# Side-chain replacements in a nanobody against a Corynebacterium YPDG domain-containing protein

Target sequence: AAQNDEFEPEYGDGNGKPGEDVTVPAPTFKDKDGKETKAPEGTKFTPGEGAPEGVKVDKTTGEITVPVPEGAKPGDKITVPVDVTYPDGTKDTVDVTVTV

Starting nanobody: EVQLVESGGGLVQPGRSLTLSCAASGFTLDDHYMGWYRQAPGKQRELVAAITGVNPHYADSVKGRFTISRDNAKNSIYLQMNSLRPEDTALYYCAAIDFDKFRGEEYWGQGTQVTVSS

Co-folded model of the target and the binder:
């Protein structure tokens, strides 16, 4: 079976203030039965389509760093799509939200 | 410019072996995703074997018969195909994902034909 069907990445949301870098911790994974598991060895993480420039995703851990613009206003949301590429070449995309 | 060049295909009898090679230029293999895919007439392209770092992955249909390997000094990957069957007949492609790019960038070779027939 395809690994993107066997594993489900989950991120928490982020919060931050204008002018700060917000760190969103590495994702957790669940198997198809909903049981917490680890990603297959060799899983890679990159920003997905439409990710703001300046966002950093650790290619090995999946940890995200999101720079919040100094001009951002309370209530603004920054959406970061993240692509998770499994060793079999299949992928999941997860949207992560940082609220100012 | 990134290029992936496959070689080693041919016509062989069932039960025989072939070795495919894929030479990369324009980037360094390191821990990037590299894989072999195949497409038979009338079928969708399917993964055969992949390697990320030192960890190989194989499709169930080839497990135990095919071995992927990486030689970083030659910037190449290989697919050793043993005990070939007519069902292995396909155009075989080398593929890579360069994870040093912002979004990861996919590259594909032109393919090398493997035909297994009596």
């Amino acid at each position: 079976a395809a690994q993107n069907d066997e594993f489900e990445p989950e991120y928490g949301d982020g919060n931050g203030k204008p002018g700060e870098d917000v760190t969103v911790p590495a994702p957790t994974f669940k198997d198809k039965d909903g049981k917490e598991t680890k990603a297959p060895e060799g899983t890679k993480f990159t920003p997905g389509e439409g990710a703001p420039e300046g966002v950093k995703v650790d290619k090995t851990t999946g940890e995200i760093t999101v720079p919040v613009p100094e001009g951002a206003k309370p209530g603004d949301k920054i959406t970061v799509p993240v692509d998770v590429t499994y060793p079999d070449g299949t992928k999941d995309t997860v949207d992560v939200t940082v609220t100012v | 410019e990134v290029q992936l060049v496959e070689s080693g295909g041919g016509l062989v009898q069932p039960g025989r072996s072939l070795t495919l090679s894929c030479a990369a230029s324009g980037f360094t293999l390191d821990d990037h995703y590299m894989g072999w895919y195949r497409q038979a007439p009338g079928k969708q392209r399917e993964l055969v074997a992949a390697i990320t770092g030192v960890n190989p992955h194989y499709a169930d249909s080839v497990k135990g018969r095919f071995t992927i390997s990486r030689d970083n000094a030659k910037n190449s990957i290989y697919l050793q195909m043993n005990s070939l069957r007519p069902e292995d007949t396909a155009l075989y492609y080398c593929a890579a994902i360069d994870f040093d790019k912002f979004r990861g960038e996919e590259y594909w070779g032109q393919g090398t034909q493997v035909t297994v027939s009596s």

The site on this YPDG domain-containing protein spans strands and loops, mainly from Glu41 to Lys59 and from Asp83 to Gly89. It mixes charged side chains with glycines and prolines, and all three of the nanobody's binding loops (CDRs) reach it. Numbering runs sequentially along each chain.

Every structure and outcome here is predicted, and none rests on a binding measurement. Each variant is compared with the working design, the best so far.

## Asp31 to Glu and Ala50 to Asp

With Asp31 changed to Glu and Ala50 to Asp, the nanobody ranks worse. Asp31 in CDR1 forms salt bridges with target Lys44 and Lys59, while Ala50 in CDR2 only grazes target Pro87. The variant cannot be placed reliably. The longer acid may fit the lysines poorly, or the new charge may be unwelcome near the proline.

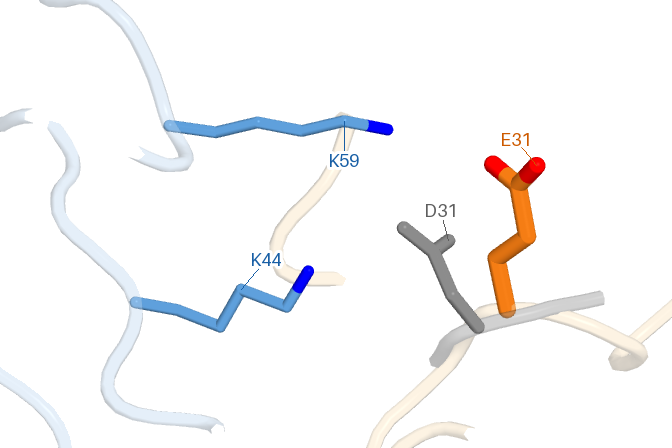
Asp31 to Glu, overlaid on the earlier pose, with the old side chain gray, the new one orange, and target Lys44 and Lys59 blue. Throughout, dashed lines are the polar contacts of just the one model drawn; the description keeps to bonds found in a majority of the models.

## Phe102 to Thr

Changing Phe102 to Thr in CDR3 ranks worse. The ring lies against target Pro47 and Ala51, and no dependable binding mode emerges without it. Threonine is probably too small and polar for this patch.

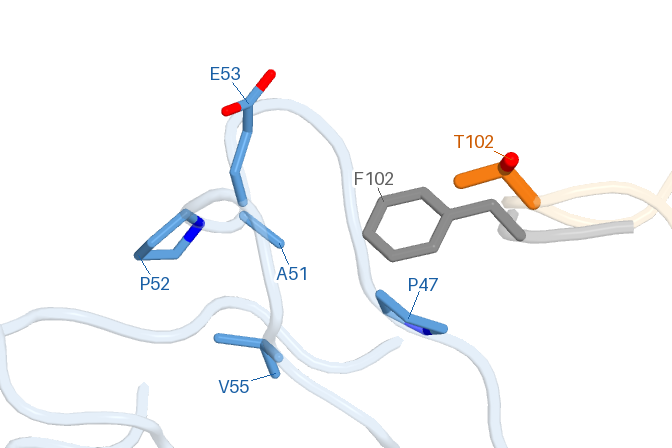
Phe102 to Thr near target Pro47, Ala51 and Val55.

## Phe99 to His and Arg103 to Ser

Together, Phe99 to His and Arg103 to Ser rank worse. In CDR3, Phe99 rests on target Lys44, Thr46 and Thr85, while Arg103 touches target Gly48 and Glu49 and pairs with Asp83. The variant's position is uncertain, and either replacement could be responsible.

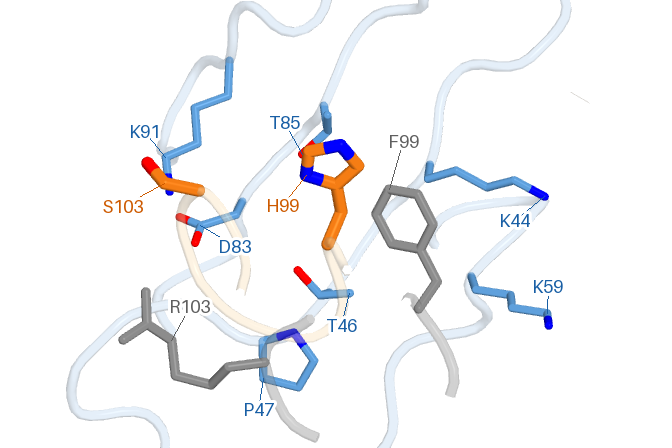
Phe99 to His and Arg103 to Ser, overlaid on the earlier pose, near target Lys44, Asp83 and Thr85.

## Phe102 to Trp

Phe102 to Trp ranks about the same, so Phe stays. Tryptophan keeps the contacts with target Pro47 and Ala51 and adds a hydrogen bond to the backbone of Val55. The patch seems to accept a larger ring without rewarding it.

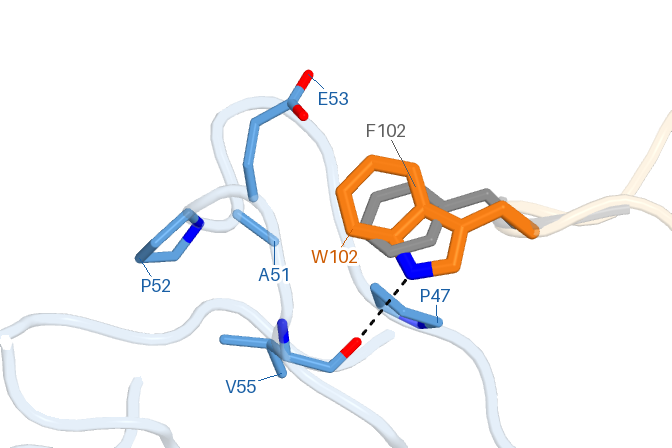
Phe102 to Trp beside target Pro47, Ala51 and Val55.

## His32 to Asn and Asn55 to Tyr

The variant combining His32 to Asn and Asn55 to Tyr ranks far better and becomes the working design. Position 32 in CDR1 has no lasting target contact before or after. In CDR2, Tyr55 retains asparagine's hydrogen bond and packing with target Glu41 and also reaches Gly42. Elsewhere, binder His57 meets target Pro87, and binder Phe99 leaves target Thr46. Tyrosine's broader surface plausibly helps, though an indirect effect of Asn32 cannot be excluded.

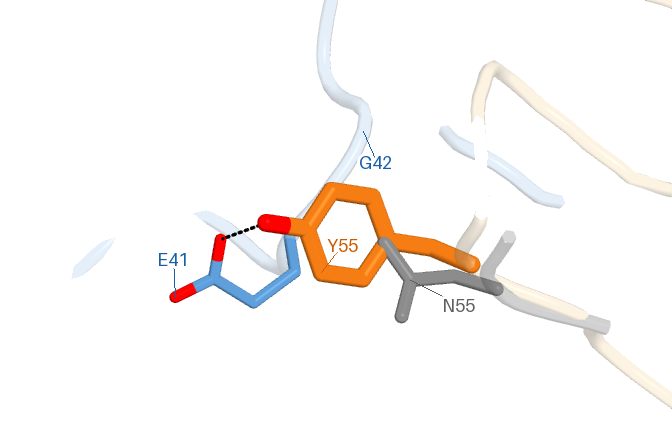
Asn55 to Tyr beside target Glu41 and Gly42.

## Thr52 to Val

Thr52 to Val in CDR2 ranks better and is carried forward. Both residues sit against target Gly42 and Lys44. Valine swaps a hydroxyl for a methyl, which may avoid the cost of burying a polar group. Binder Phe99 also picks up target Lys59, while binder Tyr55 loses target Gly42.

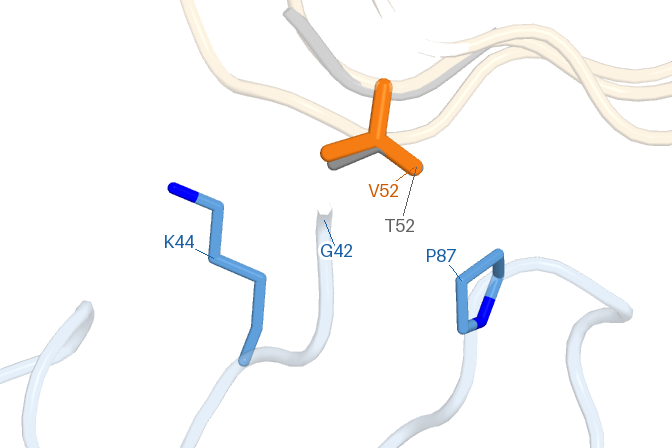
Thr52 to Val among target Gly42, Lys44 and Pro87.

## Val54 to Glu and Phe99 to Val

Pairing Val54 to Glu with Phe99 to Val ranks far worse and leaves the binding geometry unresolved. Val54 in CDR2 has no persistent contact, whereas Phe99 lies against target Lys44, Lys59 and Thr85. Losing the ring is the likelier cause, although the added charge may contribute.

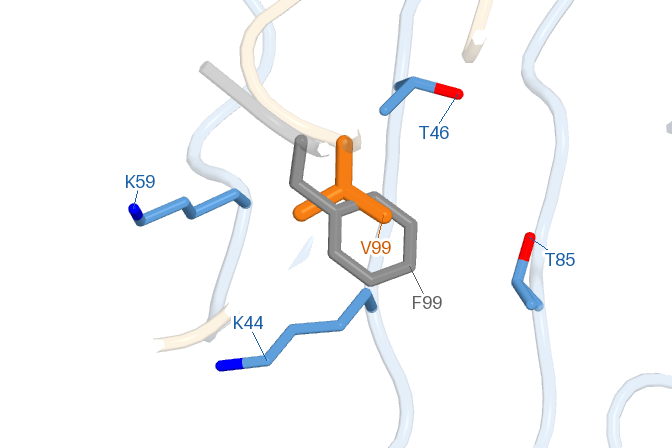
Phe99 to Val near target Lys44, Lys59 and Thr85.

## Tyr55 to Lys

Changing Tyr55 to Lys ranks far worse. Lysine still touches target Glu41 but forms no salt bridge, despite its opposite charge. Binder Val52 loses target Lys44 and binder His57 loses target Pro87, suggesting that the rigid ring helps seat CDR2.

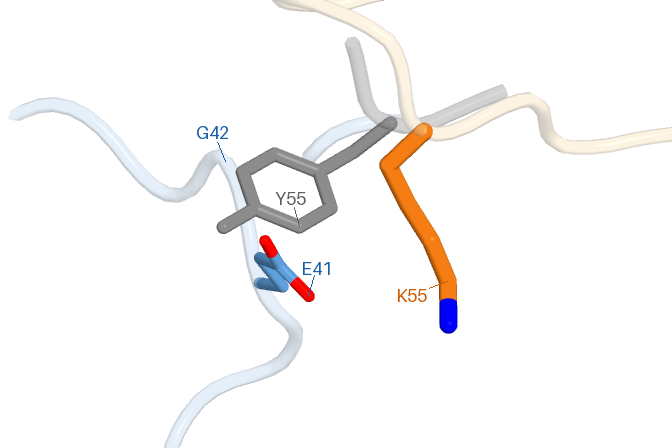
Tyr55 to Lys beside target Glu41 and Gly42.

## Tyr33 to Trp

Tyr33 to Trp in CDR1 ranks better and joins the working design. Tyrosine contacts target Gly89; tryptophan also covers target Pro87 and hydrogen-bonds to its backbone. Binder Val52 now reaches that proline too. The indole appears to suit this loop by offering both a broad face and an NH donor.

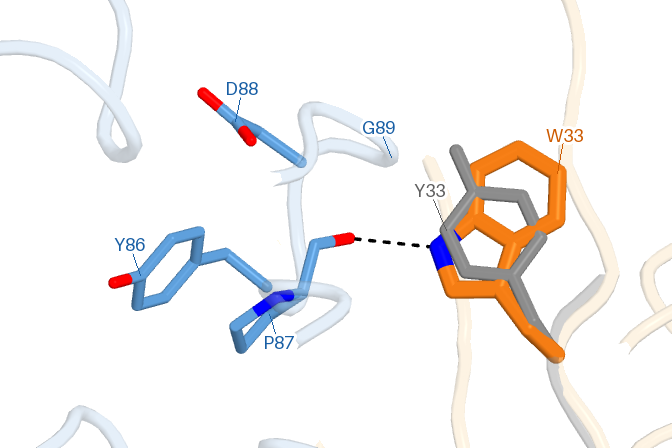
Tyr33 to Trp beside target Tyr86 through Gly89.

## Trp33 to Leu

Taking Trp33 to Leu ranks far worse. Leucine reaches target Pro87 but gives up the backbone hydrogen bond and the contact with target Gly89. Binder His57 newly touches target Gln3, evidently without compensating. Hydrophobicity alone seems insufficient at position 33.

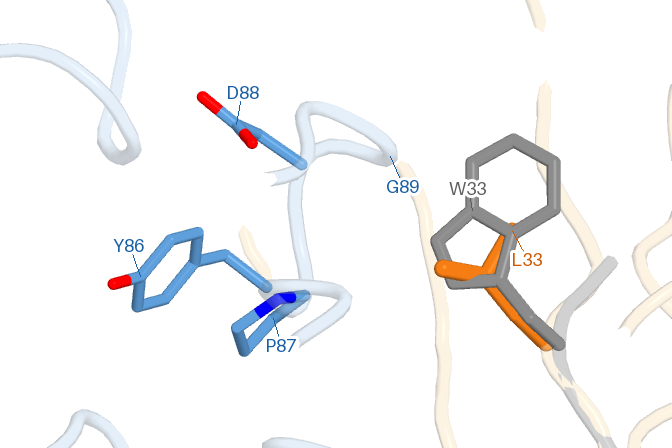
Trp33 to Leu beside target Tyr86 through Gly89.

## Phe99 to Val and Phe102 to Tyr

With Phe99 changed to Val and Phe102 to Tyr, the design ranks far worse. The original rings cover target Lys44, Lys59 and Thr85, and target Pro47 and Ala51, respectively. The variant has no trustworthy placement, and the effect of removing one ring cannot be separated from that of adding a hydroxyl to the other.

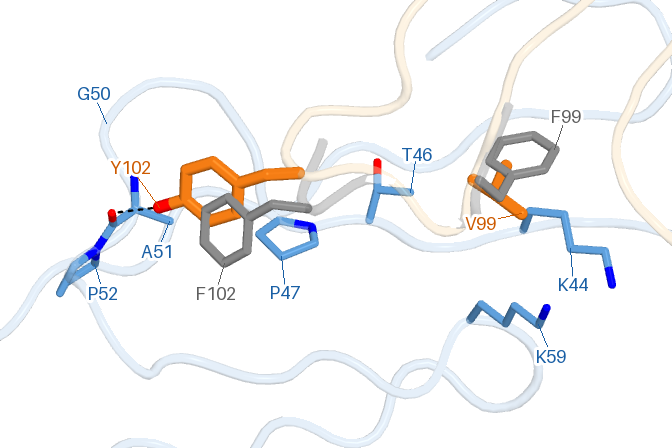
Phe99 to Val and Phe102 to Tyr near target Lys44, Pro47, Ala51 and Lys59.

## Phe99 to Leu

Phe99 to Leu ranks far worse. Leucine keeps target Lys44 and Thr85 but trades Lys59 for Thr46. Binder Phe102 also shifts from target Pro47 and Ala51 to Gly48, so a flat ring at 99 may help position the rest of CDR3.

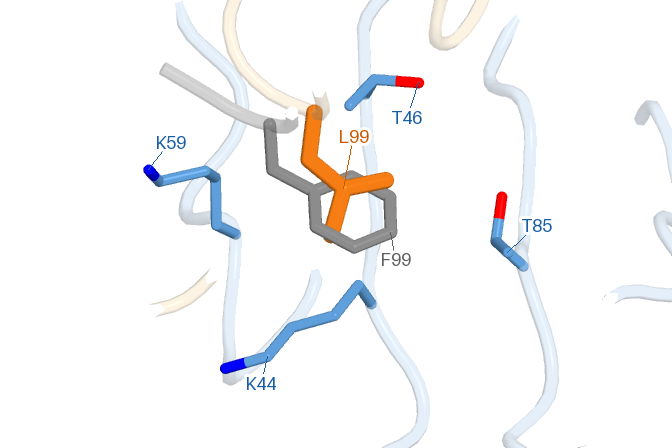
Phe99 to Leu among target Lys44, Thr46, Lys59 and Thr85.

## Phe99 to His

On its own, Phe99 to His ranks far worse. The contacts do not explain this: histidine still meets target Lys44, Lys59 and Thr85, and polar contacts appear elsewhere. Its smaller, more polar ring may be a poorer partner for the lysines' hydrocarbon stems.

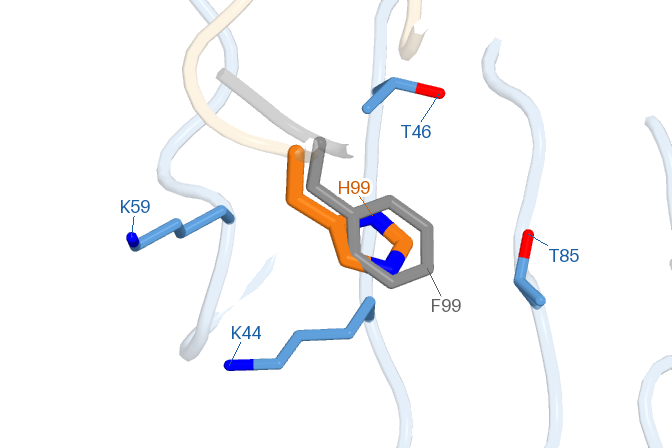
Phe99 to His among target Lys44, Thr46, Lys59 and Thr85.

## Phe102 to Leu

The Phe102 to Leu variant ranks worse. Leucine holds target Pro47 but loses Ala51, suggesting that it takes a ring to span the patch. A new salt bridge between binder Arg103 and target Glu49 does not make up the difference.

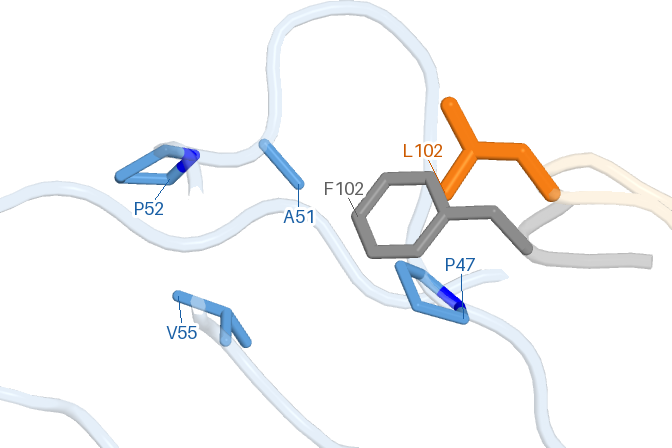
Phe102 to Leu near target Pro47, Ala51 and Val55.

## Tyr55 to Phe and Phe99 to Tyr

Combining Tyr55 to Phe with Phe99 to Tyr ranks far worse. Phe55 stays against target Glu41 but lacks the hydrogen bond. Tyr99 exchanges target Thr85 for Thr46 and gains a backbone hydrogen bond with target Lys59. Either the missing hydroxyl or the added one could be costly.

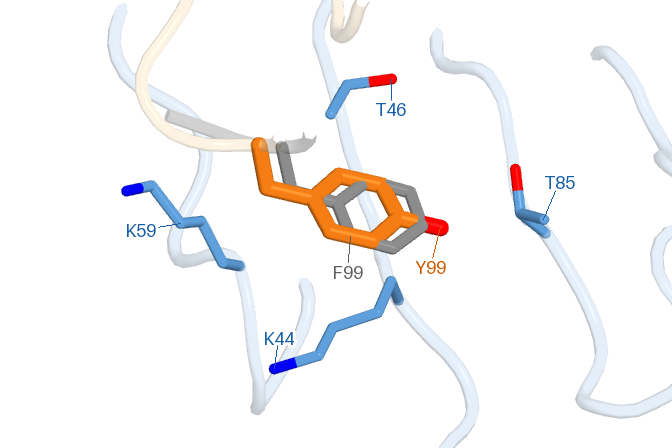
Phe99 to Tyr in the paired variant, near target Lys44, Thr46, Lys59 and Thr85.

## Phe99 to Tyr

Phe99 to Tyr alone also ranks far worse. The ring keeps target Lys44 and gains Thr46 but leaves Lys59 and Thr85, and binder Val52 loses target Pro87. The site may have little room for a hydroxyl. Since this replacement suffices for a large drop, the effect of Phe55 remains unknown.

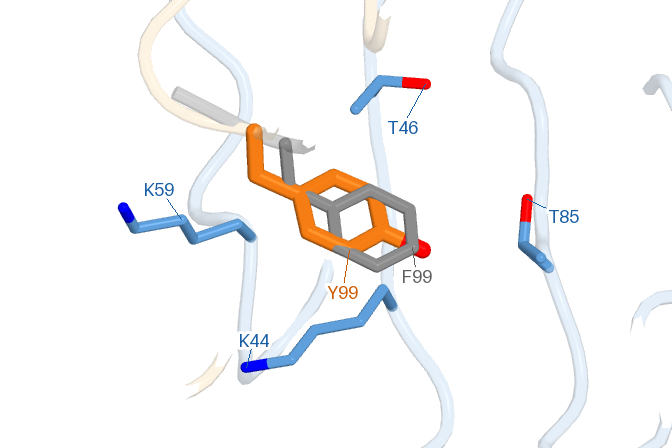
Phe99 to Tyr among target Lys44, Thr46, Lys59 and Thr85.

## Arg103 to Gln

Arg103 to Gln ranks roughly level with the working design, and Arg stays. Glutamine gives up the salt bridge to target Asp83 and the contact with Glu49, but remains against target Gly48 and hydrogen-bonds to its backbone. The new bond may offset the loss, or the salt bridge may contribute little.

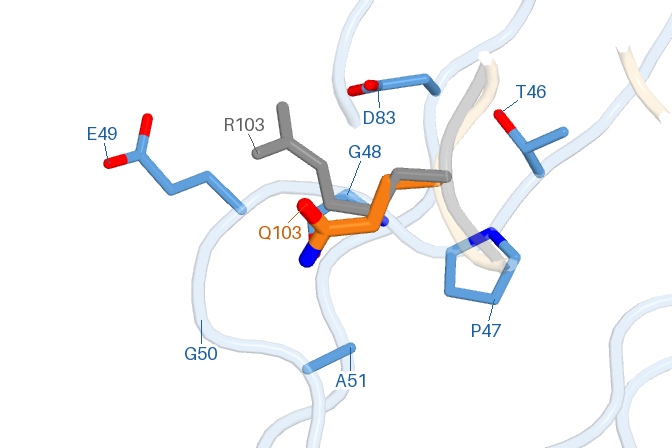
Arg103 to Gln near target Gly48, Glu49 and Asp83.

## His32 to Asn, Tyr33 to Trp, Thr52 to Val and Asn55 to Tyr together

The best design carries these four replacements and ranks far better than the start, with moderate confidence in its predicted interface.

Final nanobody: EVQLVESGGGLVQPGRSLTLSCAASGFTLDDNWMGWYRQAPGKQRELVAAIVGVYPHYADSVKGRFTISRDNAKNSIYLQMNSLRPEDTALYYCAAIDFDKFRGEEYWGQGTQVTVSS

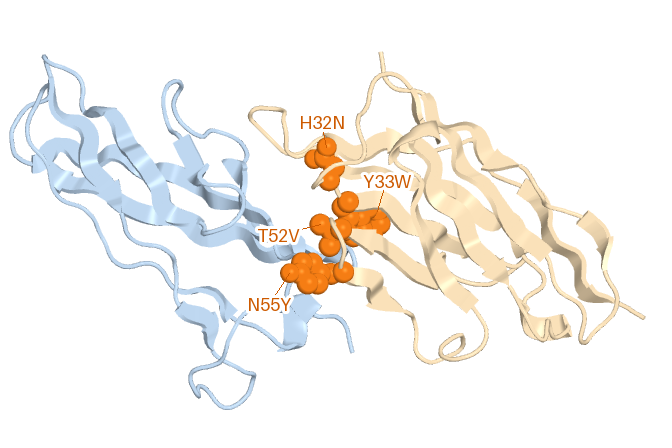
The final complex, with the target pale blue, the binder pale orange and the side chains that differ from the start as orange spheres.

## What this target wants from a binder

The predictions favor aromatic rings matched to each patch. Binder position 99 prefers Phe against target Lys44, Lys59 and Thr85. Position 33 favors Trp, which covers target Pro87 and Gly89 and bonds to the backbone. Tyr suits position 55 beside target Glu41, and either Phe or Trp serves at 102 over target Pro47 and Ala51.

Around these rings, the predictions favor nonpolar Val over Thr at 52 and accept Arg or Gln at 103. Binder Asp31 pairs with target Lys44, and binder Leu47 and His57 lie against target Asp88, though none is tested alone. The replacements to avoid on this evidence are Leu, His or Tyr at 99, Leu at 33, Lys at 55, and Thr or Leu at 102.